Shaping a nanobody against a GCP60-like protein

A tyrosine on one of the target's helices marks this binding site, its ring lying in a surface that mixes hydrophobic side chains with charged ones. The target is a Golgi resident protein GCP60-like sequence from Entelegynae spiders, possibly a single domain of it, and the binder is a 115-residue nanobody (VHH). All the structures and effects on binding described here are computed predictions, and none is a laboratory measurement.

Target sequence: MAATVNGVVDSEENCSKNDICDTESVTCNSLNSSISCNGLGDEFSVSWGFNINELFALATTFLKEKEGKAFHISYKDKLSLVAFTQQVLHGKYVEEKAPPLGYLDVIGRDRRQAWQALGDMSEKDAKKGFINLLNSICPLFRPFVLAHKCHLEELERKRKEEEEMKRLEEEEERRMLLEEEKLKLEEEEKQRLEKERQKQSHQ

Starting nanobody: QVQLQESGGGLVQAGGSLRLSCAVSGITVSNYFLYWYRQAPGKQRELVAIIKLDGSTKYADSAKGRFTISRDNTKNTVYLQMDNLKPEDTAVYYCNADDGLSGYWGQGTQVTVSS

Here is the predicted structure of the unmutated complex.
């Protein structure tokens, strides 16, 4: 029996192929402000700074990190969160995919009923349901997402600084090699001129 | 870190009694459904007893009248009092706590009832 919220779905691979913004030619600079990868119809990207798949992954991580802590999630809401997770992982309720239901398994019966109640809800809508429910009952979720966003922005800034330092080091190395080559050619020319002078003096 | 640790198992003669304990840390037992399960060799794990969130209890037919599940909220501990034990009760006994979102299992304690 699963002891915690099920594993996080990898969200980075689900950039939709119907998005125009996934073209590299746009370059995503300020001159092309009307086009973005998931901005068309994806309200989570605008309000949260992450697409639905990324935000769902953060939501499941948030719950995992807060596991065991005293915050008030009702039994009904806990069942709903699990049901959304089942819908994301397995789709519409089918008996063959449900865990076996043991005699007296009160929670198992409740989980099955909550999953069944979602009907044929799409994977995307199940992720939305999970995120929206979590946000409504856990006031620390939005600060958690913001902190993660700030952390990612800091890492990207450090990465760019490291790339610039490496580029400057490579430019310096190239400059030193060119100077060395120049000095070598100057020394070779000096030696050639000295040999010519010695030849003329023997005669 | 959540931990459930069972103790109190062992070897006992038919007709005897044992009291199993499950010491719980990292969660508060009163916020959880609390279960005892057992698993005999070669058989599926079966539910023996439950304390629901409201404190009410239920038992498997094989345990009714002989087993009593209880909890001590001040010690954060779950108990299974087993009386009039039979060889059929021989199994590894597991405690389990589940709040509908997350469930936790102990490592189990062996109970062996000799005829």
């Amino acid at each position: 029996m699963a002891a915690t919220v099920n594993g996080v779905v990898d969200s980075e691979e689900n950039c939709s192929k119907n998005d125009i913004c996934d073209t590299e030619s746009v370059t995503c600079n300020s001159l092309n402000s009307s086009i973005s990868c998931n901005g068309l119809g994806d309200e989570f990207s605008v309000s949260w700074g992450f697409n639905i798949n990324e935000l769902f992954a953060l939501a499941t991580t948030f719950l995992k990190e807060k596991e065991g802590k005293a915050f008030h999630i009702s039994y009904k809401d806990k069942l709903s969160l699990v049901a959304f997770t089942q819908q994301v992982l397995h789709g519409k309720y089918v008996e063959e995919k449900a865990p076996p239901l043991g005699y007296l398994d009160v929670i198992g019966r409740d989980r099955r009923q909550a999953w069944q109640a979602l009907g044929d809800m799409s994977e995307k809508d199940a992720k939305k349901g999970f995120i929206n429910l979590l946000n409504s009952i856990c006031p620390l979720f939005r600060p958690f997402v913001l902190a993660h966003k700030c952390h990612l922005e800091e890492l990207e800034r450090k990465r760019k600084e490291e790339e610039e330092m490496k580029r400057l080091e490579e430019e310096e190395e190239r400059r030193m090699l060119l100077e060395e080559e120049k000095l070598k050619l100057e020394e070779e020319e000096k030696q050639r001129l000295e040999k010519e002078r010695q030849k003329q003096s023997h005669q | 870190q959540v931990q459930l640790q069972e103790s109190g198992g062992g070897l006992v003669q038919a007709g005897g009694s044992l009291r199993l304990s499950c010491a719980v840390s990292g969660i508060t037992v009163s916020n959880y459904f609390l279960y005892w399960y057992r698993q005999a060799p070669g058989k599926q794990r079966e539910l023996v007893a439950i304390i629901k969130l409201d404190g009410s209890t239920k038992y498997a037919d094989s345990a009714k009248g002989r087993f009593t599940i209880s909890r001590d909220n001040t010690k954060n501990t779950v108990y299974l009092q087993m009386d009039n034990l039979k060889p059929e009760d021989t199994a590894v006994y597991y405690c389990n706590a589940d709040d509908g979102l997350s469930g936790y299992w102990g490592q189990g304690t062996q109970v062996t009832v000799s005829s």

Residues are numbered sequentially along each chain, not by an antibody scheme. In the starting model, the binder's Phe33 and Tyr35 in CDR1 meet the target's Ile107, with Phe33 also reaching Tyr75 and Val106. From CDR2, Leu53 rests against the target's Tyr75, while Lys58 joins framework Leu47 at the target's Leu104. CDR3 runs from the target's Arg111 past Lys78 and Leu63 to Glu67. Each design below adds one mutation to the best design so far and is compared with it.

1. G103D, in the binder's CDR3, is expected to reduce affinity. Neither the glycine nor the aspartate keeps up a contact with the target, so the interface offers no direct explanation. The cost may lie within the loop, where a short, charged side chain could alter the backbone's preferred shape. The starting sequence remains the best design so far.

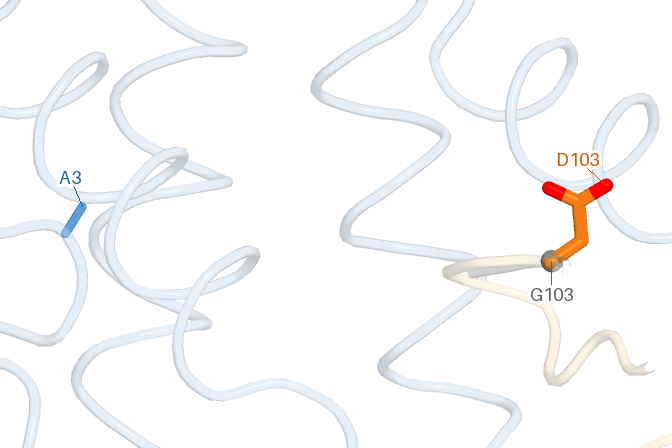
G103D is shown with the target's Ala3, with the old side chain in gray, the new one in orange and target residues in blue. In every panel, a dashed line is a polar contact in that particular model; the description keeps to bonds found in a majority of the models.

2. With K58Y in CDR2, a large reduction in affinity is expected. The binder's Lys58 lies against the target's Leu104, a reminder that lysine has a long hydrocarbon stem as well as a charge. With tyrosine here, the nanobody can no longer be placed on the target with confidence. A broad, rigid ring may be unable to follow the path of the flexible chain, and the lysine is kept.

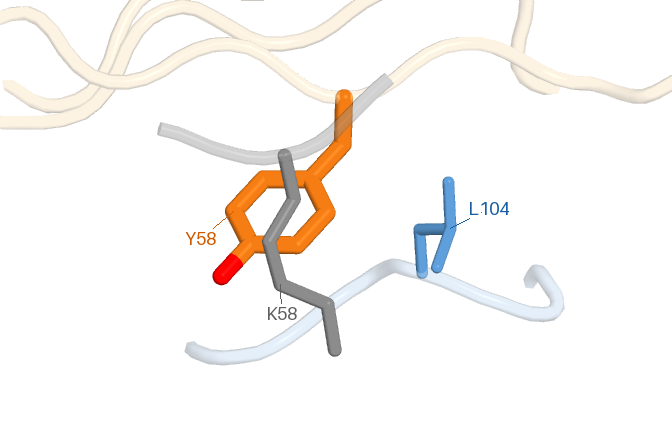
K58Y is shown beside the target's Leu104.

3. L53G, also in CDR2, is expected to leave affinity about the same. The binder's Leu53 leans on the target's Tyr75, and glycine gives up that contact. Others appear elsewhere: the binder's Ile27, Asn31 and Ile50 meet the target's Gly68, Phe71 and Leu104, respectively. These may offset the loss, or the leucine may simply contribute little. With no advantage either way, Leu53 stays.

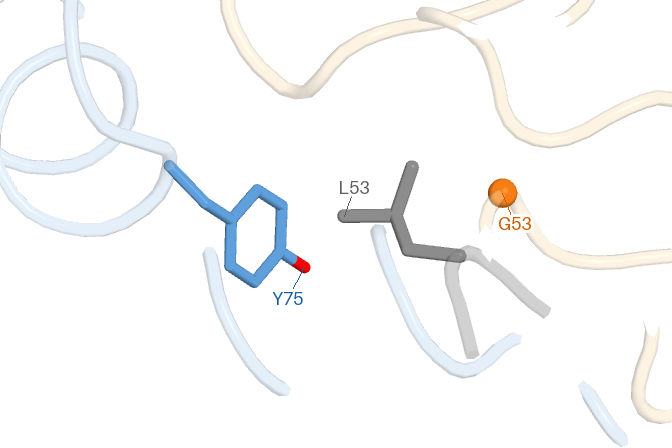
L53G is shown with the target's Tyr75.

4. Putting tryptophan into CDR3 with D98W is expected to reduce affinity sharply. The binder's Asp98 sits against the target's Ile107 and forms a salt bridge with Arg111, and the mutant yields no reliable binding pose. Tryptophan can in principle stack with an arginine, but here the mutation removes a complementary charge and adds a great deal of bulk. Either could be responsible, and it is not carried forward.

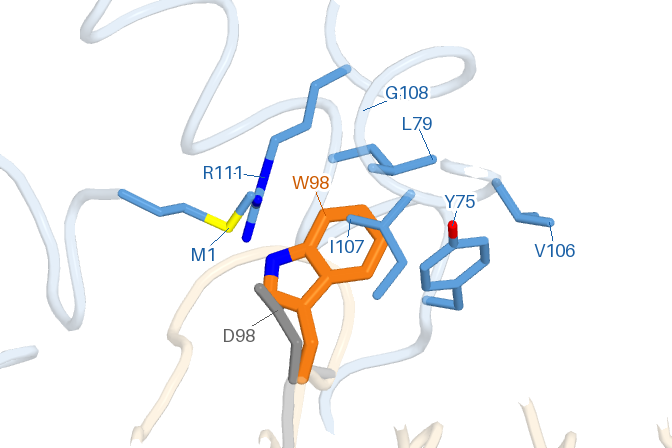
D98W is laid onto the earlier design's pose, among target residues including Tyr75, Ile107 and Arg111.

5. For G103E, little change in affinity is expected. Like the glycine it replaces, the binder's glutamate makes no lasting contact with the target, although Ile50 picks up the target's Leu104 elsewhere. Since glutamate is tolerated where aspartate is not, negative charge alone is unlikely to explain design 1. The extra methylene may hold the carboxylate farther from the loop backbone, but the contacts do not settle this. Gly103 is retained.

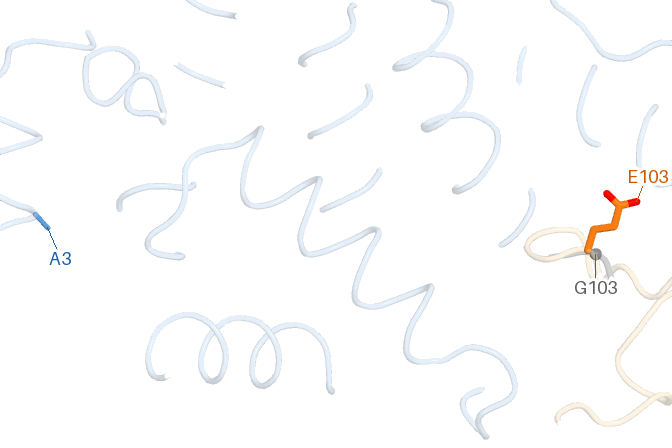
G103E is shown with the target's Ala3.

6. D99A, in CDR3, is expected to reduce affinity greatly. The binder's Asp99 lies along the target's Lys78 and forms a salt bridge with it. Alanine can neither pair with the charge nor cover as much of the side chain, and the modelled complex loses any well-defined arrangement. Because the mutation adds no bulk, the loss probably reflects what the aspartate supplies. Asp99 stays.

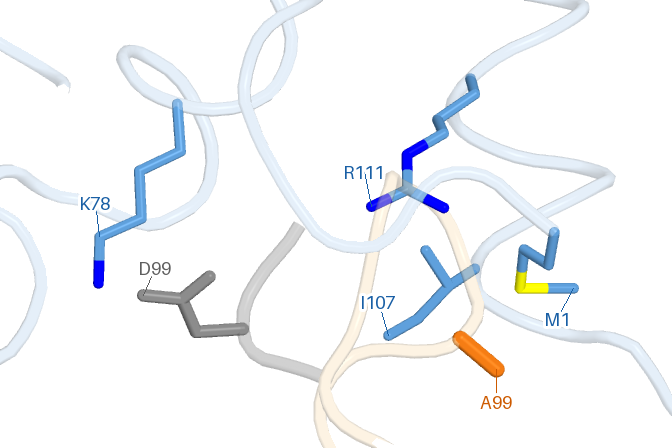
D99A is overlaid on the earlier design's pose, with target residues including Lys78, Ile107 and Arg111.

7. A large reduction in affinity is also expected from D99L. Leucine branches much as aspartate does and could conceivably rest on the stem of the target's Lys78, but it offers nothing to the charged tip. Again there is no trustworthy pose. Taken with the alanine result, this suggests that filling the space is not enough and that the binder needs a polar group here. The starting sequence is still the best design so far.

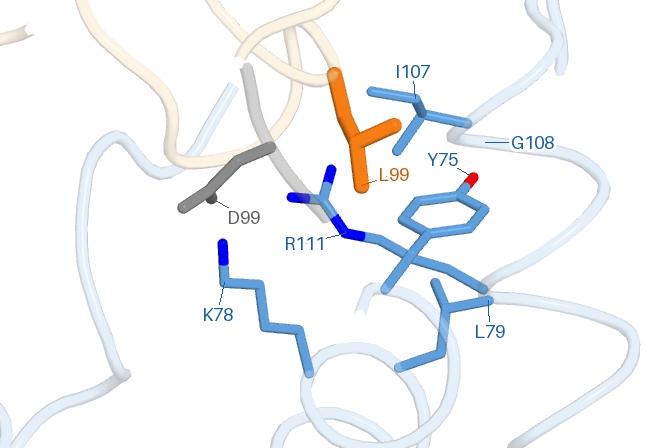
D99L is placed on the earlier design's pose, with target residues including Tyr75, Lys78 and Arg111.

8. In CDR1, F33M is expected to reduce affinity substantially. The binder's Phe33 spans the target's Tyr75, Val106 and Ile107, presenting a flat face to a hydrophobic patch. With methionine, the way the two proteins meet becomes uncertain. Methionine is hydrophobic too, so the result hints that the shape and rigidity of the ring matter. The phenylalanine is kept.

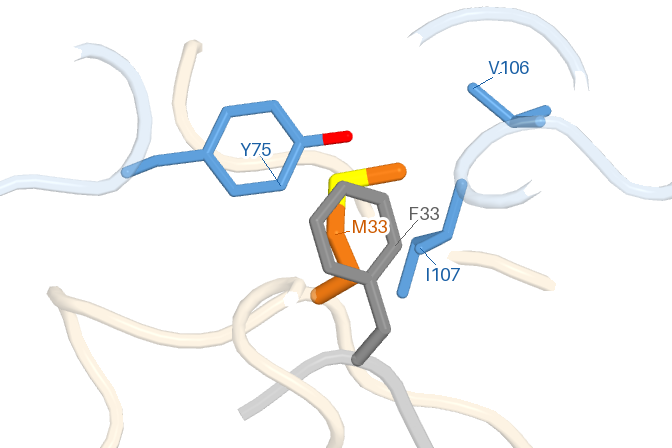
F33M is shown with the target's Tyr75, Val106 and Ile107.

9. Y104F, at the end of CDR3, is expected to enhance affinity. The binder's Tyr104 makes a hydrogen bond to the target's Glu67, whereas phenylalanine, lacking the hydroxyl, simply rests against that residue. The binder's Ile27 also gains contact with the target's Gly68. A hydrogen bond to an exposed glutamate competes with water and may be worth little, so giving it up could let the ring settle more comfortably against this target loop. This becomes the best design so far.

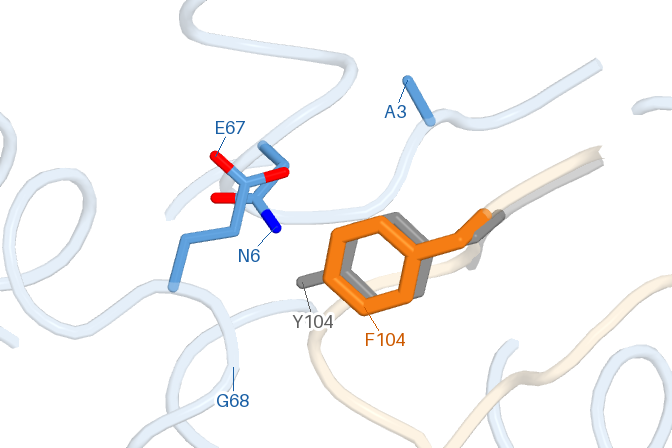
Y104F is shown with the target's Glu67 and Gly68, along with Ala3 and Asn6.

10. Added to that design, Y35L in CDR1 is expected to enhance affinity further. In this background the binder's Tyr35 only grazes the target's Asp105, Val106 and Ile107, and leucine just brushes Ile107. No new contact accounts for the gain. One possibility is that a smaller, wholly nonpolar side chain fits more easily beside the isoleucine than a large ring with a hydroxyl to satisfy. The best design so far now carries Y104F and Y35L.

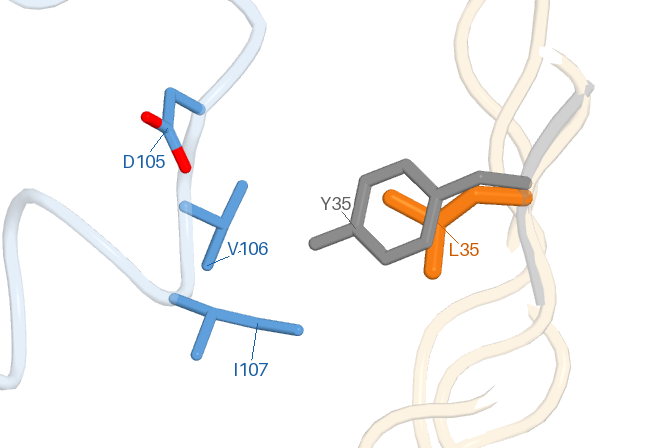
Y35L is shown beside the target's Asp105, Val106 and Ile107.

11. Affinity is expected to be essentially unchanged by Y32F. This CDR1 residue makes only glancing contact with the target's Gly68, whether it is tyrosine or phenylalanine. Elsewhere the binder's Ile50 meets the target's Leu104 and its Phe104 reaches Gly68, without a net benefit. Removing a hydroxyl is evidently no general recipe, and at this peripheral position it seems to matter little. Tyr32 stays.

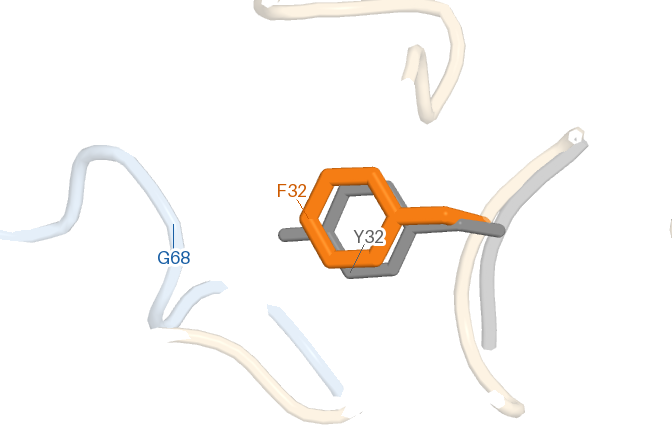
Y32F is shown with the target's Gly68.

12. The conservative mutation D99N is expected to reduce affinity. The binder's asparagine still lies against the target's Lys78, but the salt bridge is gone and a hydrogen bond to Glu67 appears. The binder's Leu101 also comes into contact with Glu67, while Phe104 loses it. The penalty is milder than those for alanine and leucine in the earlier background. That order suggests that a polar group of the right shape does part of the job and the negative charge does the rest, so Asp99 is retained.

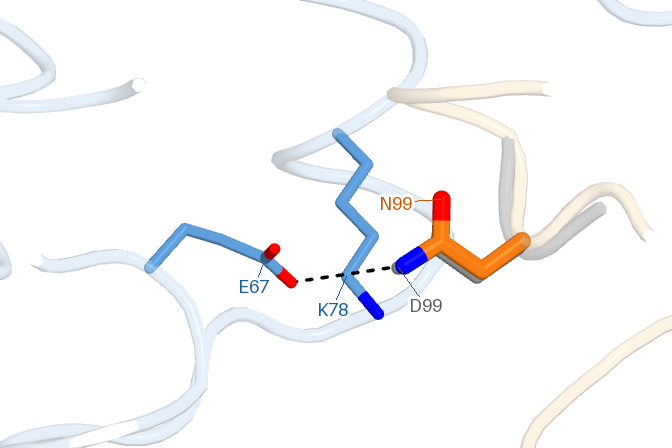
D99N is shown with the target's Glu67 and Lys78.

13. Enlarging the CDR1 ring with F33W is expected to reduce affinity markedly. In the best design so far, the binder's Phe33 touches the target's Tyr75 and Ile107. Tryptophan keeps Ile107 and reaches Val106 but loses Tyr75. The binder's Leu53 loses Tyr75 as well, while Ile50 gains the target's Leu104. The larger ring may push this part of the nanobody away from the tyrosine, so aromatic character alone appears insufficient. The mutation is set aside.

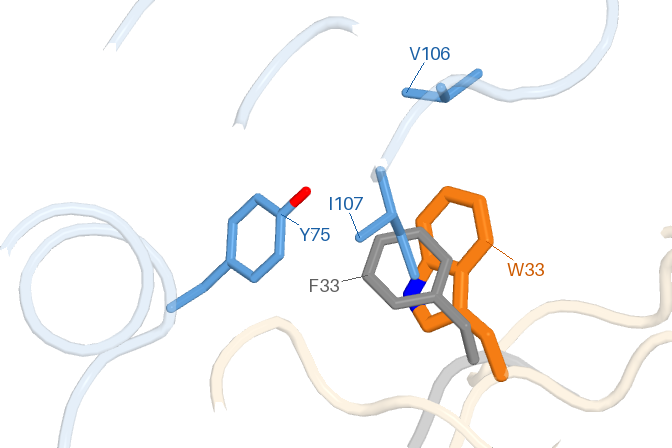
F33W is shown against the target's Tyr75, Val106 and Ile107.

14. K58F is expected to bring a steep reduction in affinity. The contact between the binder's Lys58 and the target's Leu104 disappears, phenylalanine finds no stable partner, and the nanobody shifts on the target. Both aromatic replacements fare badly, so the hydroxyl in design 2 is unlikely to have been the main problem. The position seems to favor lysine's slender reach, its charge, or both, and Lys58 stays.

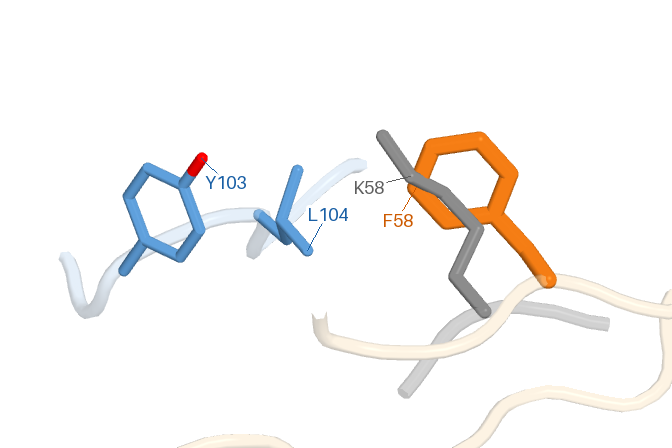
K58F is shown with the target's Tyr103 and Leu104.

15. From F33H, a reduction in affinity is expected. Histidine preserves the binder's contacts from this position to the target's Tyr75 and Ile107, although Leu53 loses its hold on Tyr75. The loss is less severe than with methionine or tryptophan, which fits a preference for a single flat ring. The smaller, more polar imidazole is probably a poorer match than phenylalanine for this hydrophobic surface. Phe33 is kept.

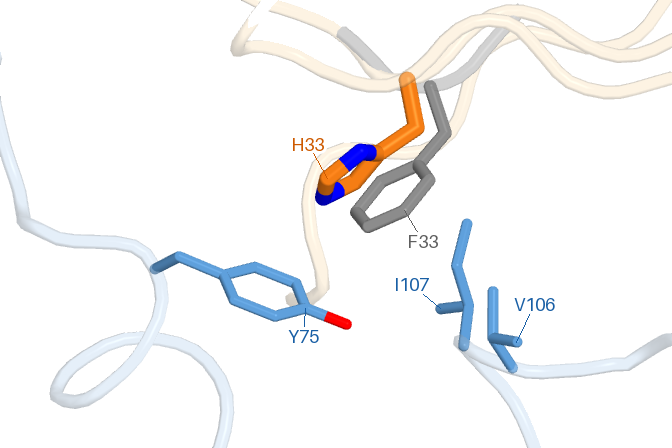
F33H is shown alongside the target's Tyr75, Val106 and Ile107.

16. D98Y is expected to reduce affinity heavily. It removes the binder's carboxylate that pairs with the target's Arg111 beside Ile107, and no convincing pose emerges. As with tryptophan, a bulky neutral ring does not stand in for the small acid. Both mutations change size and charge together, so the two effects cannot be separated. Asp98 remains in place.

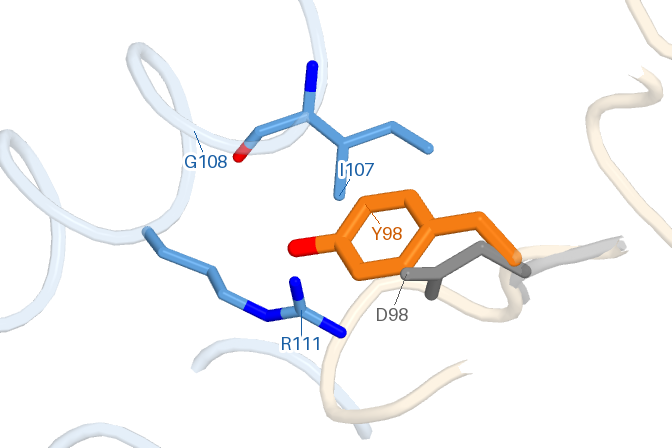
D98Y is superimposed on the earlier design's pose, with the target's Ile107, Gly108 and Arg111.

17. G100Y, in the middle of CDR3, is expected to enhance affinity. The binder's Gly100 offers only a backbone hydrogen bond to the target's Arg111. Tyrosine keeps that bond, nestles against Tyr75, Leu79, Ile107 and Asp110, and makes a hydrogen bond to Asp110. It appears to fill a vacant, largely hydrophobic recess with a polar partner suited to its hydroxyl. CDR1 adjusts too: the binder's Phe33 exchanges the target's Tyr75 for Val106, Leu35 closes on Ile107, and Asn31 gains a backbone hydrogen bond to Tyr75. G100Y joins Y104F and Y35L in the best design so far.

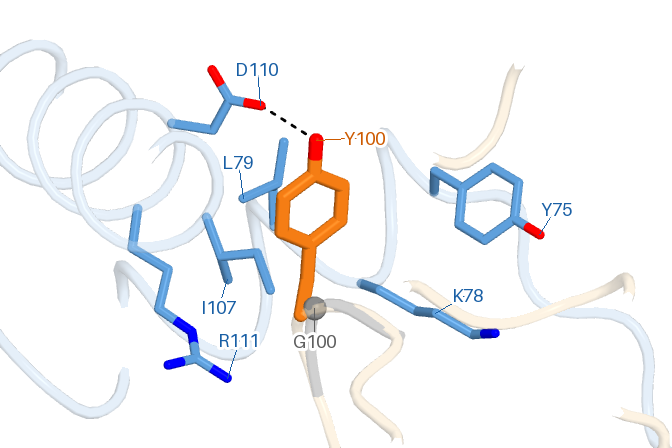
G100Y is shown among the target's Tyr75, Lys78, Leu79, Ile107, Asp110 and Arg111.

18. With S102E in CDR3, affinity is expected to be greatly reduced. The binder's Ser102 sits against the target's Glu67, and the glutamate mutant cannot be docked with any certainty. The mutation would bring a longer, negatively charged side chain up to an acidic residue, making repulsion a likely cause, perhaps with crowding. Ser102 is retained.

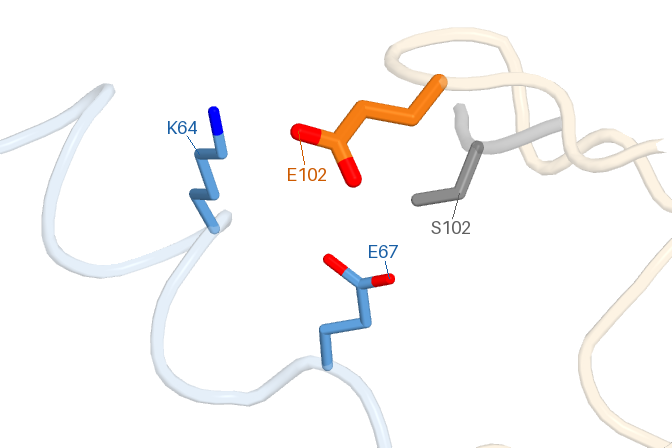
S102E is shown with the target's Lys64 and Glu67.

The best design overall is design 17, which carries Y35L, G100Y and Y104F. Its interface is modelled with confidence, and its affinity is expected to be greatly enhanced over that of the starting nanobody.

Final nanobody: QVQLQESGGGLVQAGGSLRLSCAVSGITVSNYFLLWYRQAPGKQRELVAIIKLDGSTKYADSAKGRFTISRDNTKNTVYLQMDNLKPEDTAVYYCNADDYLSGFWGQGTQVTVSS

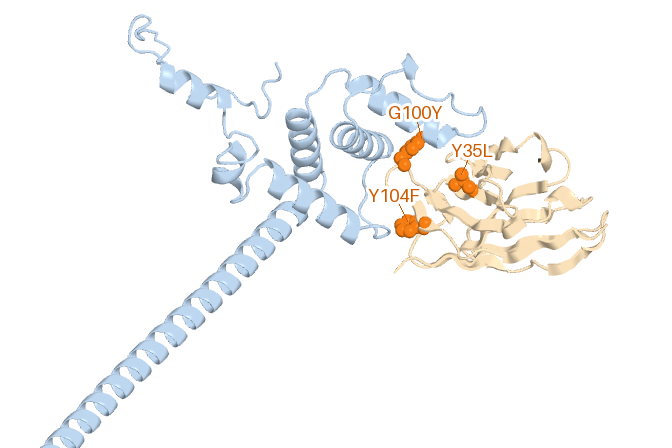
The whole final complex is shown with the target in pale blue, the binder in pale orange and the side chains that differ from the start as orange spheres.

The predictions favor a binder whose CDR3 combines charge pairing with a well-placed ring. Small acids at binder positions 98 and 99 meet the target's Arg111 and Lys78, and a tyrosine at 100 fits among Tyr75, Leu79 and Ile107 while hydrogen bonding to Asp110. Next to it, the binder's Leu101 covers the target's Leu63, Lys78 and Val82, though that position is untested. Facing the target's Glu67, small, neutral serine is preferred to glutamate at binder position 102, and phenylalanine to tyrosine at 104.

Over the target's Val106 and Ile107, the models favor phenylalanine at binder position 33 and a compact leucine at 35. At 58 they favor lysine, which in the final complex lies along the target's Tyr103 and Leu104. Binder positions 32 and 53 look more forgiving, on the evidence of one mutation each. The changes predicted to weaken binding, and so to avoid, are neutral replacements for Asp98 or Asp99, aromatic rings at 58, a larger, more polar or more flexible side chain at 33, glutamate at 102 and aspartate at 103.